# Interface changes in a minibinder against a bacterial toxin

The target was a bacterial toxin.

Target sequence: MIIWDREKNEWLKKERNISFEDIELAILEDRVIDILEHPNREKYLNQKLLIVEIENYAYVAPYVEDEEGNIFLKTIFPSRKYTKKYLRGGKNDK

Starting minibinder sequence: QDDRFEFRTFRPRNGSRTPYVLVIDREDGRPFMILQVEPGESDDEALARARRMAARVARAEAASR

The predicted pose of the binder on its target:
């Protein structure tokens, strides 16, 4: 299952105008840009980065998998790096 | 019956060739599991593995009631 901390989700809605439900919707709409291993594998074993497109911007949702196969979403942050790398090539200004 | 779950393969949009299986729970329309297709595993083999894993998790949920 995909799960998250409810209080964190409310904080994200208030402070970043984004939610874990938005991440689920992006997955369902085939807007996954990439899934990466966490760069610090020594400290964050089994943690991965889910990168999705929402409204022409890239968002990163770090997650862990538990022993039962549950996906625990930790947070969500926008990424200028991944937006520029994957979404700005060839786009028109309108 | 075992039609609770919908199964799809997908590849991330960045040109990655790593395929995944998305398992969707039809009861709430939410993503249930995401499984990477393993090296040497066909899409059909990955789908079969995803069915077994989803069924195992569903049985564990029922047993813990």
């Amino acid at each position: 299952m995909i799960i998250w901390d409810r209080e964190k989700n409310e904080w994200l809605k208030k402070e970043r105008n984004i939610s874990f439900e938005d991440i689920e919707l992006a997955i369902l709409e085939d807007r996954v840009i990439d899934i990466l291993e966490h760069p610090n594998r020594e400290k964050y074993l089994n943690q991965k980065l889910l990168i999705v497109e929402i409204e022409n911007y890239a968002y990163v949702a770090p997650y862990v998998e538990d022993e039962e196969g549950n996906i625990f979403l930790k947070t969500i942050f926008p990424s200028r790096k991944y937006t520029k790398k994957y979404l700005r090539g060839g786009k028109n200004d309108k | 019956q075992d039609d609770r779950f919908e199964f799809r393969t997908f590849r991330p949009r960045n040109g990655s060739r790593t395929p995944y299986v998305l398992v969707i729970d039809r009861e709430d329309g939410r993503p249930f599991m995401i499984l990477q297709v393993e090296p040497g595993e066909s899409d059909d083999e990955a789908l079969a593995r995803a069915r077994r894993m989803a069924a195992r998790v569903a049985r564990a949920e029922a047993a813990s009631r």

The structures and binding effects described here, however plausible, were predicted rather than measured.

## Third strand

Model output for P31R indicated greatly impaired binding to the target. In the starting sequence, which served as the initial working design, P31 lay in the binder's third strand, nestled against target I2, E24, I27 and L28. With arginine there, the binder could not be placed reliably on the target. A long, charged side chain probably fitted poorly into a largely nonpolar site that had accommodated the compact proline ring.

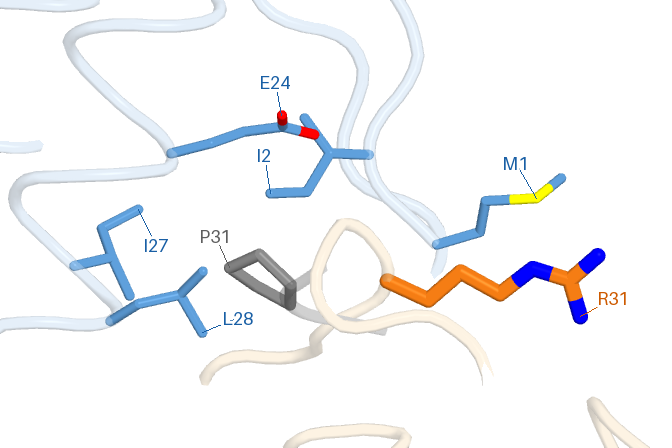
P31R with target M1, I2, E24, I27 and L28, showing the old side chain in gray, the new one in orange and target residues in blue. The close-ups each come from a single predicted structure, whose polar contacts are dashed; the text counts only contacts that most of the models share.

In terms of predicted binding, the R30S variant was severely impaired. Binder R30 had hydrogen-bonded to the backbone of target I2 and lain against target E24, with which it formed a salt bridge. The variant yielded no dependable model of the complex, plausibly because serine has neither the reach nor the charge to replace these interactions.

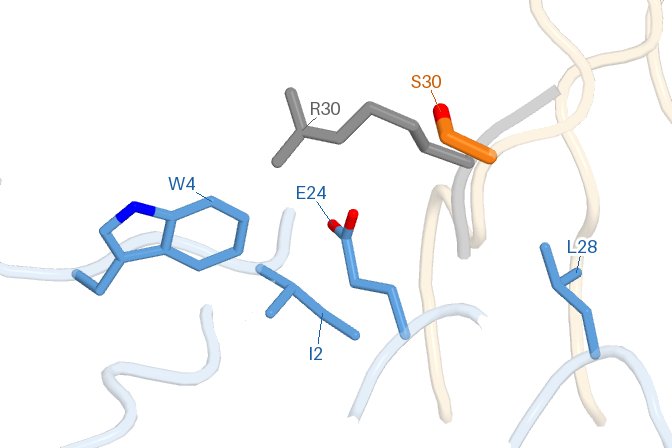
R30S with target I2, W4, E24 and L28.

## Loop and neighboring strands

R13D was judged from the prediction as a probable loss in affinity. In the loop after the binder's first strand, R13 had made backbone-to-backbone hydrogen bonds with target V32 and I33 and a salt bridge with target E53. Aspartate held no stable contact, and the adjacent backbone bond between binder N14 and target I33 also disappeared. New contacts, including a hydrogen bond from binder Q36 to target K48, evidently did not compensate. Losing the charge pair may have loosened the loop.

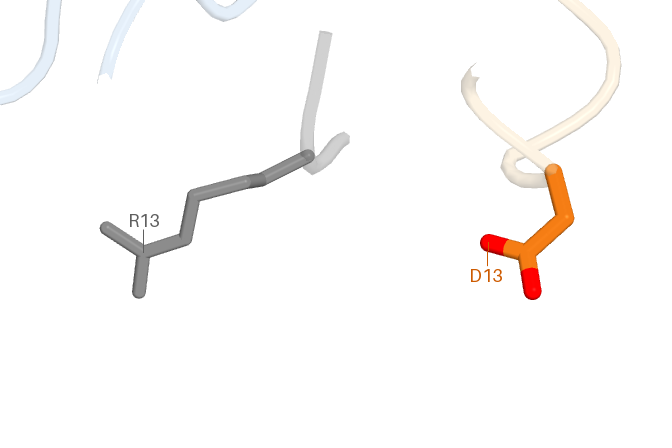
R13D, with the old binder superposed on the new pose and no target residue near enough to be drawn.

Where F10Y was made, computed affinity was roughly preserved, and the working design stayed as it was. This first-strand ring moved from target V32 to D30 as the binder shifted. Binder T18 gained hydrogen bonds to target D34 and the I35 backbone, while binder P12 left target D34 and binder N14 left target I33 and Y86. The gains and losses appeared to cancel.

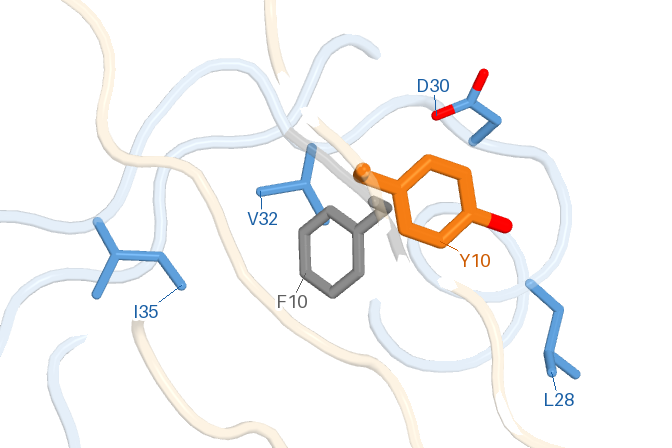
F10Y with target L28, D30, V32 and I35.

For I24L, the model returned impaired binding. Both side chains, on the second strand, rested against target L28, but binder R8 lost its hydrogen bond to the L28 backbone. Binder F10 also moved from target V32 to D30, binder P12 left target D34, and binder V57 met target G69. The β-branched isoleucine, which generally suits strands, may have positioned the surrounding residues better.

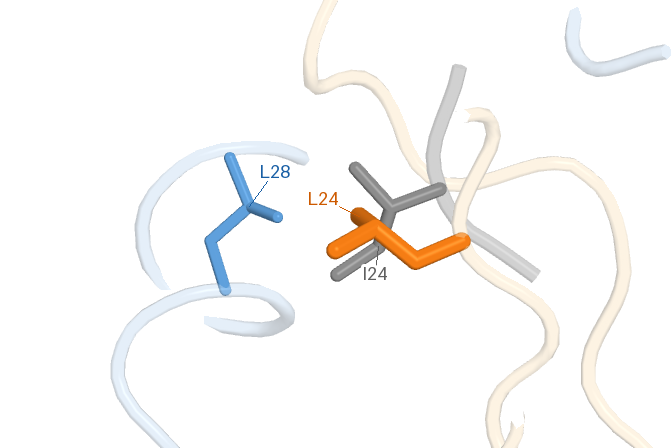
I24L beside target L28.

Binding of the N14I variant was predicted to be essentially unchanged, and the change was not adopted. Isoleucine kept this loop position's contact with target Y86 but lost the backbone hydrogen bond to target I33. Either that bond contributed little, or nonpolar contact with the tyrosine offset its loss.

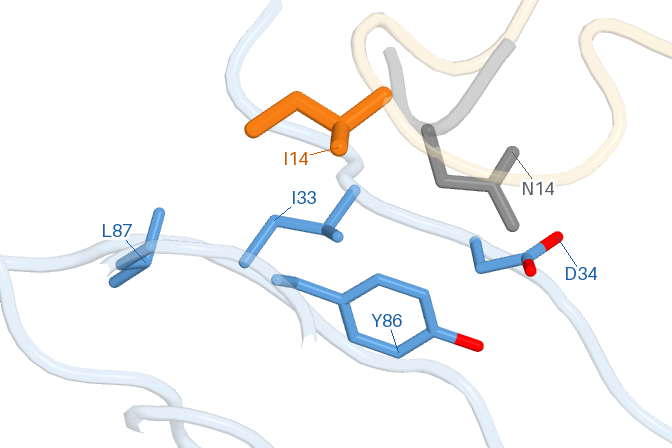
N14I with target I33, D34, Y86 and L87.

The prediction for R13L+R30L pointed to a probable large loss in affinity. Leucine at these loop and third-strand positions could not form the salt bridges to target E53 and E24, and no trustworthy binding mode emerged. The effect could not be apportioned between the changes, although it agreed with the earlier single replacements of each arginine.

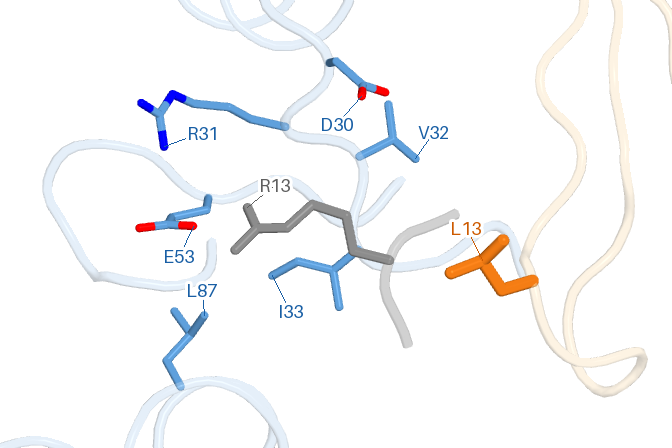
R13L, with the variant superposed on the earlier design's pose, beside target D30, R31, V32, I33, E53 and L87.

Where Y20Q+F32I was introduced, modelled affinity fell sharply. Binder Y20, on the second strand, had contacted target I35, while binder F32, on the third, had lain against target M1 and paired with its backbone. Without the two rings, the binder's placement became uncertain. Loss of broad aromatic surfaces against these nonpolar residues was a plausible cause, but neither change was tested alone.

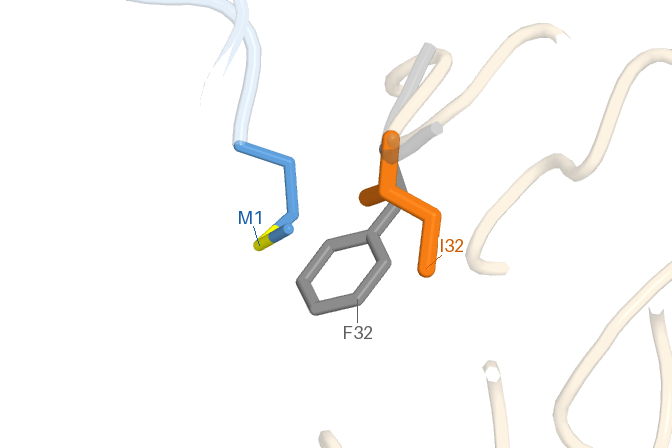
F32I beside target M1.

Model output for R13N showed impaired binding. Like aspartate, asparagine made no persistent contact, forfeiting the backbone bonds to target V32 and I33 and the salt bridge to E53. The binder shifted, bringing its R17 against target I33 and its T18 backbone into a hydrogen bond with target D34. Because a neutral replacement was also unfavorable, the absence of arginine seemed a better explanation at position 13 than charge repulsion alone.

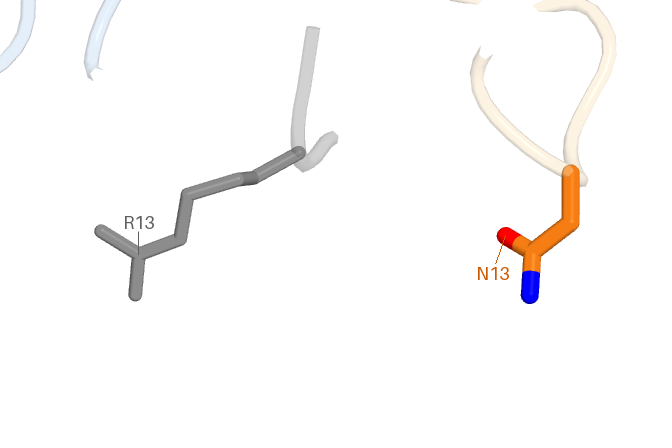
R13N, with the old binder superposed on the new pose and no target residue within drawing range.

In predicted binding, the N14K variant was improved, and it became the working design. Lysine retained the backbone bond to target I33 and the contact with target Y86, and added packing against I33. Elsewhere, binder M33 came to rest on target G69. Lysine can lay its methylene groups along nonpolar residues while leaving its charge in solvent, although these contacts alone did not establish the source of the gain.

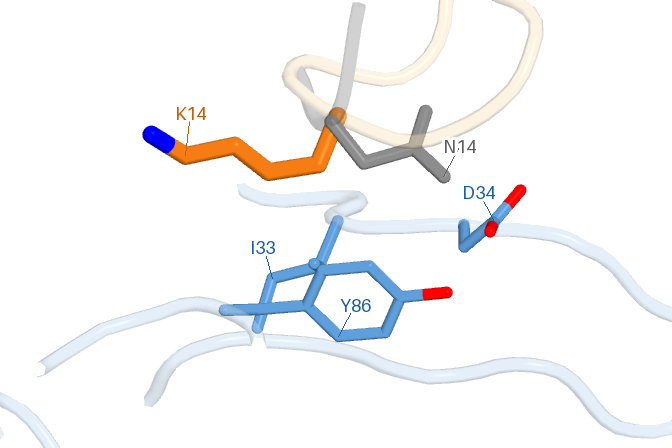
N14K with target I33, D34 and Y86.

Y20M, modelled on this new background, was read as a probable loss in affinity. Methionine reached target V32 and D34 in addition to I35, which tyrosine had contacted. Binder S16 and Q36 gained hydrogen bonds to target D34 and the I35 backbone, respectively. However, binder P12 came away from target V32 and D34, and binder R13 lost its backbone bond to target V32. The wider contact at position 20 apparently came at the expense of the loop.

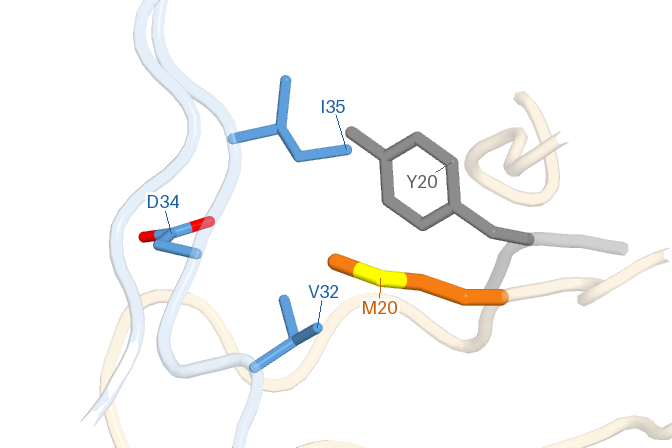
Y20M with target V32, D34 and I35.

Where Y20H+F32Y was made, predicted affinity climbed, and both changes joined N14K in the working design. Binder H20 still touched target I35, and binder Y32 kept both the packing and the backbone pairing with target M1. The unaltered contacts did not explain the gain, and neither change could be credited separately. Unlike Y20Q+F32I, this pair kept both positions aromatic, consistent with a preference for rings at one or both.

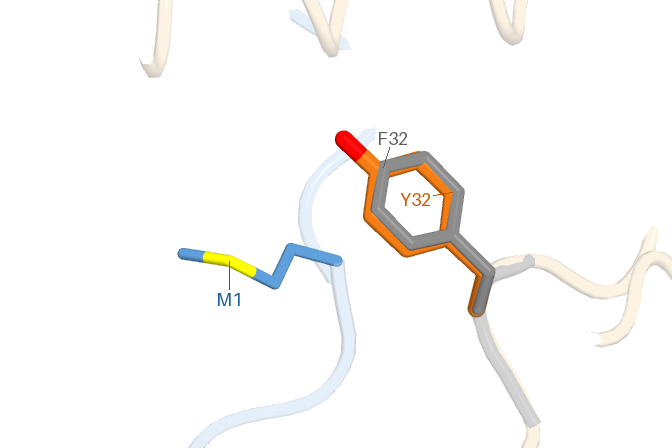
F32Y beside target M1.

For the reversion K14N, the model indicated impaired binding, so lysine was retained. Asparagine here made the same contacts with target I33 and Y86 as lysine had, and binder P31 regained contact with target I2. Merely touching I33 therefore could not account for the advantage of lysine. Its length or positive charge might have mattered, which would also fit the lack of benefit from isoleucine.

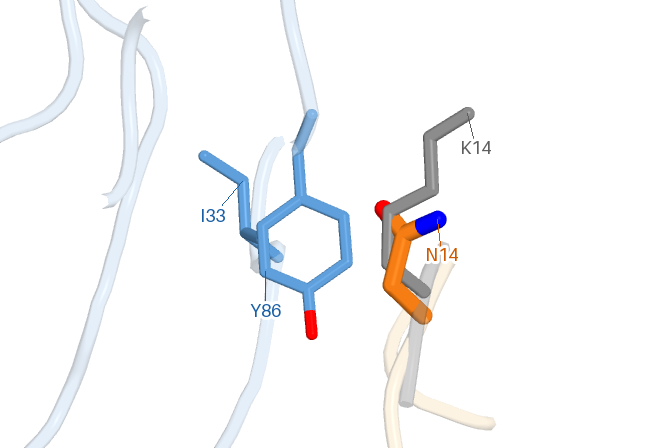
K14N with target I33 and Y86.

## Helix

Binding of the V57A variant was computed to be improved, and the change was carried into the working design. In the binder's helix, V57 had by then been resting against G69 in a target loop, whereas alanine only grazed target E68. A favorable result with less contact had no obvious interfacial explanation. Alanine may have relieved crowding or, being a better helix former than valine, stabilized the binder.

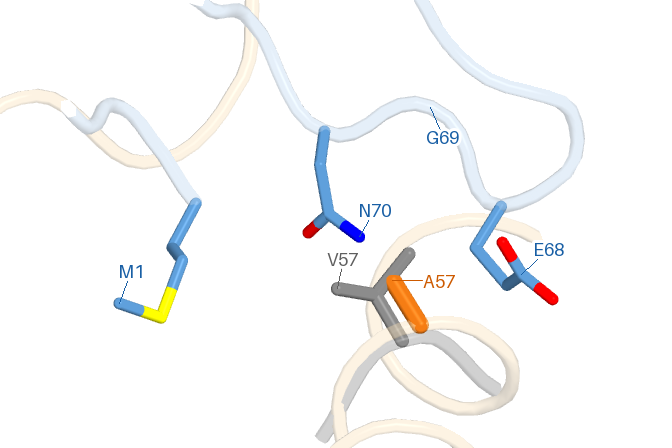
V57A with target M1, E68, G69 and N70.

## Second strand and preceding loop

The modelling of L22F suggested a probable loss in affinity. On the second strand, L22 had contacted target I27, and the larger phenylalanine extended to V32 and I35 as well. Binder F10 gained contacts with target D34 and I35, but binder P12 left target V32, and binder R13 lost its backbone bonds to target V32 and I33. As with Y20M, broader contact from the second strand seemed to displace the loop.

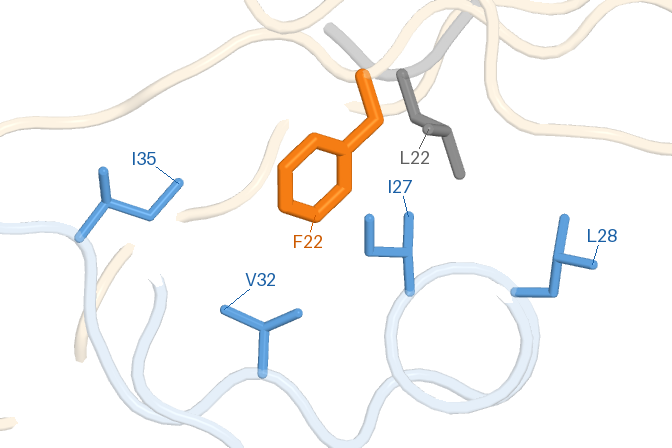
L22F with target I27, L28, V32 and I35.

Where G15A was made, expected affinity dropped steeply. This loop glycine had only brushed target D34 and Y86, and alanine made no lasting contact, while binder P31 again met target I2. These small differences did not explain so large an effect. Glycine can adopt backbone angles that are unfavorable for other residues, and the loop may have needed that freedom.

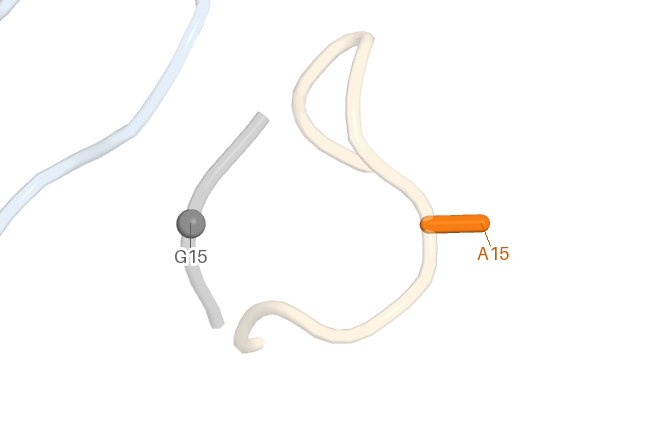
G15A, with the old binder superposed on the new pose and no target residue close enough to be shown.

## The complete interface

The best design carried N14K+Y20H+F32Y+V57A. It was predicted to bind far better than the starting design, and its interface was modelled with confidence.

Final minibinder sequence: QDDRFEFRTFRPRKGSRTPHVLVIDREDGRPYMILQVEPGESDDEALARARRMAARAARAEAASR

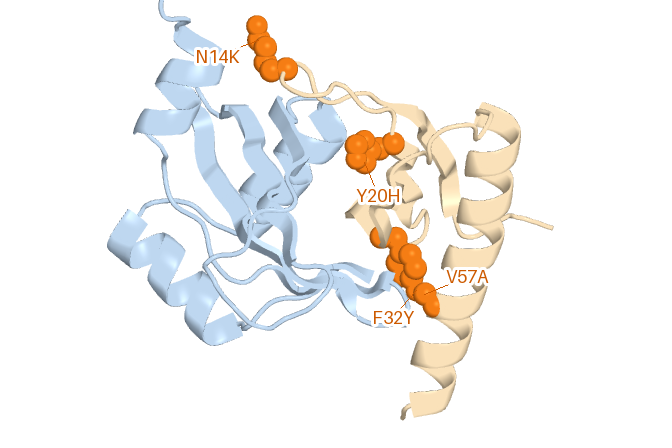
The final complex, with the target in pale blue, the binder in pale orange and the side chains that differ from the start as orange spheres.

The predictions favored a binder with two anchors, each combining backbone hydrogen bonds with a salt bridge. In the loop, binder R13 paired with the backbone of target V32 and I33 and with the charge of E53, supported by lysine at position 14 and glycine at 15. On the third strand, binder R30 engaged target I2 and E24, followed by a compact proline at 31 and backbone pairing between position 32 and target M1. Between the anchors, binder L22 and I24 were preferred to the alternatives tried against target I27 and L28. Aromatic residues were favored at binder positions 20 and 32, with histidine and tyrosine the best pair examined, as was alanine at 57. Position 10 accepted phenylalanine or tyrosine, while binder R8, P12, M33, I34 and E61 contacted the target but were never varied.

The predictions argued against replacing either anchoring arginine, placing a long charged residue at 31, adding a side chain at 15, or removing the rings at 20 and 32 together. They also disfavored second-strand side chains that reached more of the target while costing the loop its backbone pairing.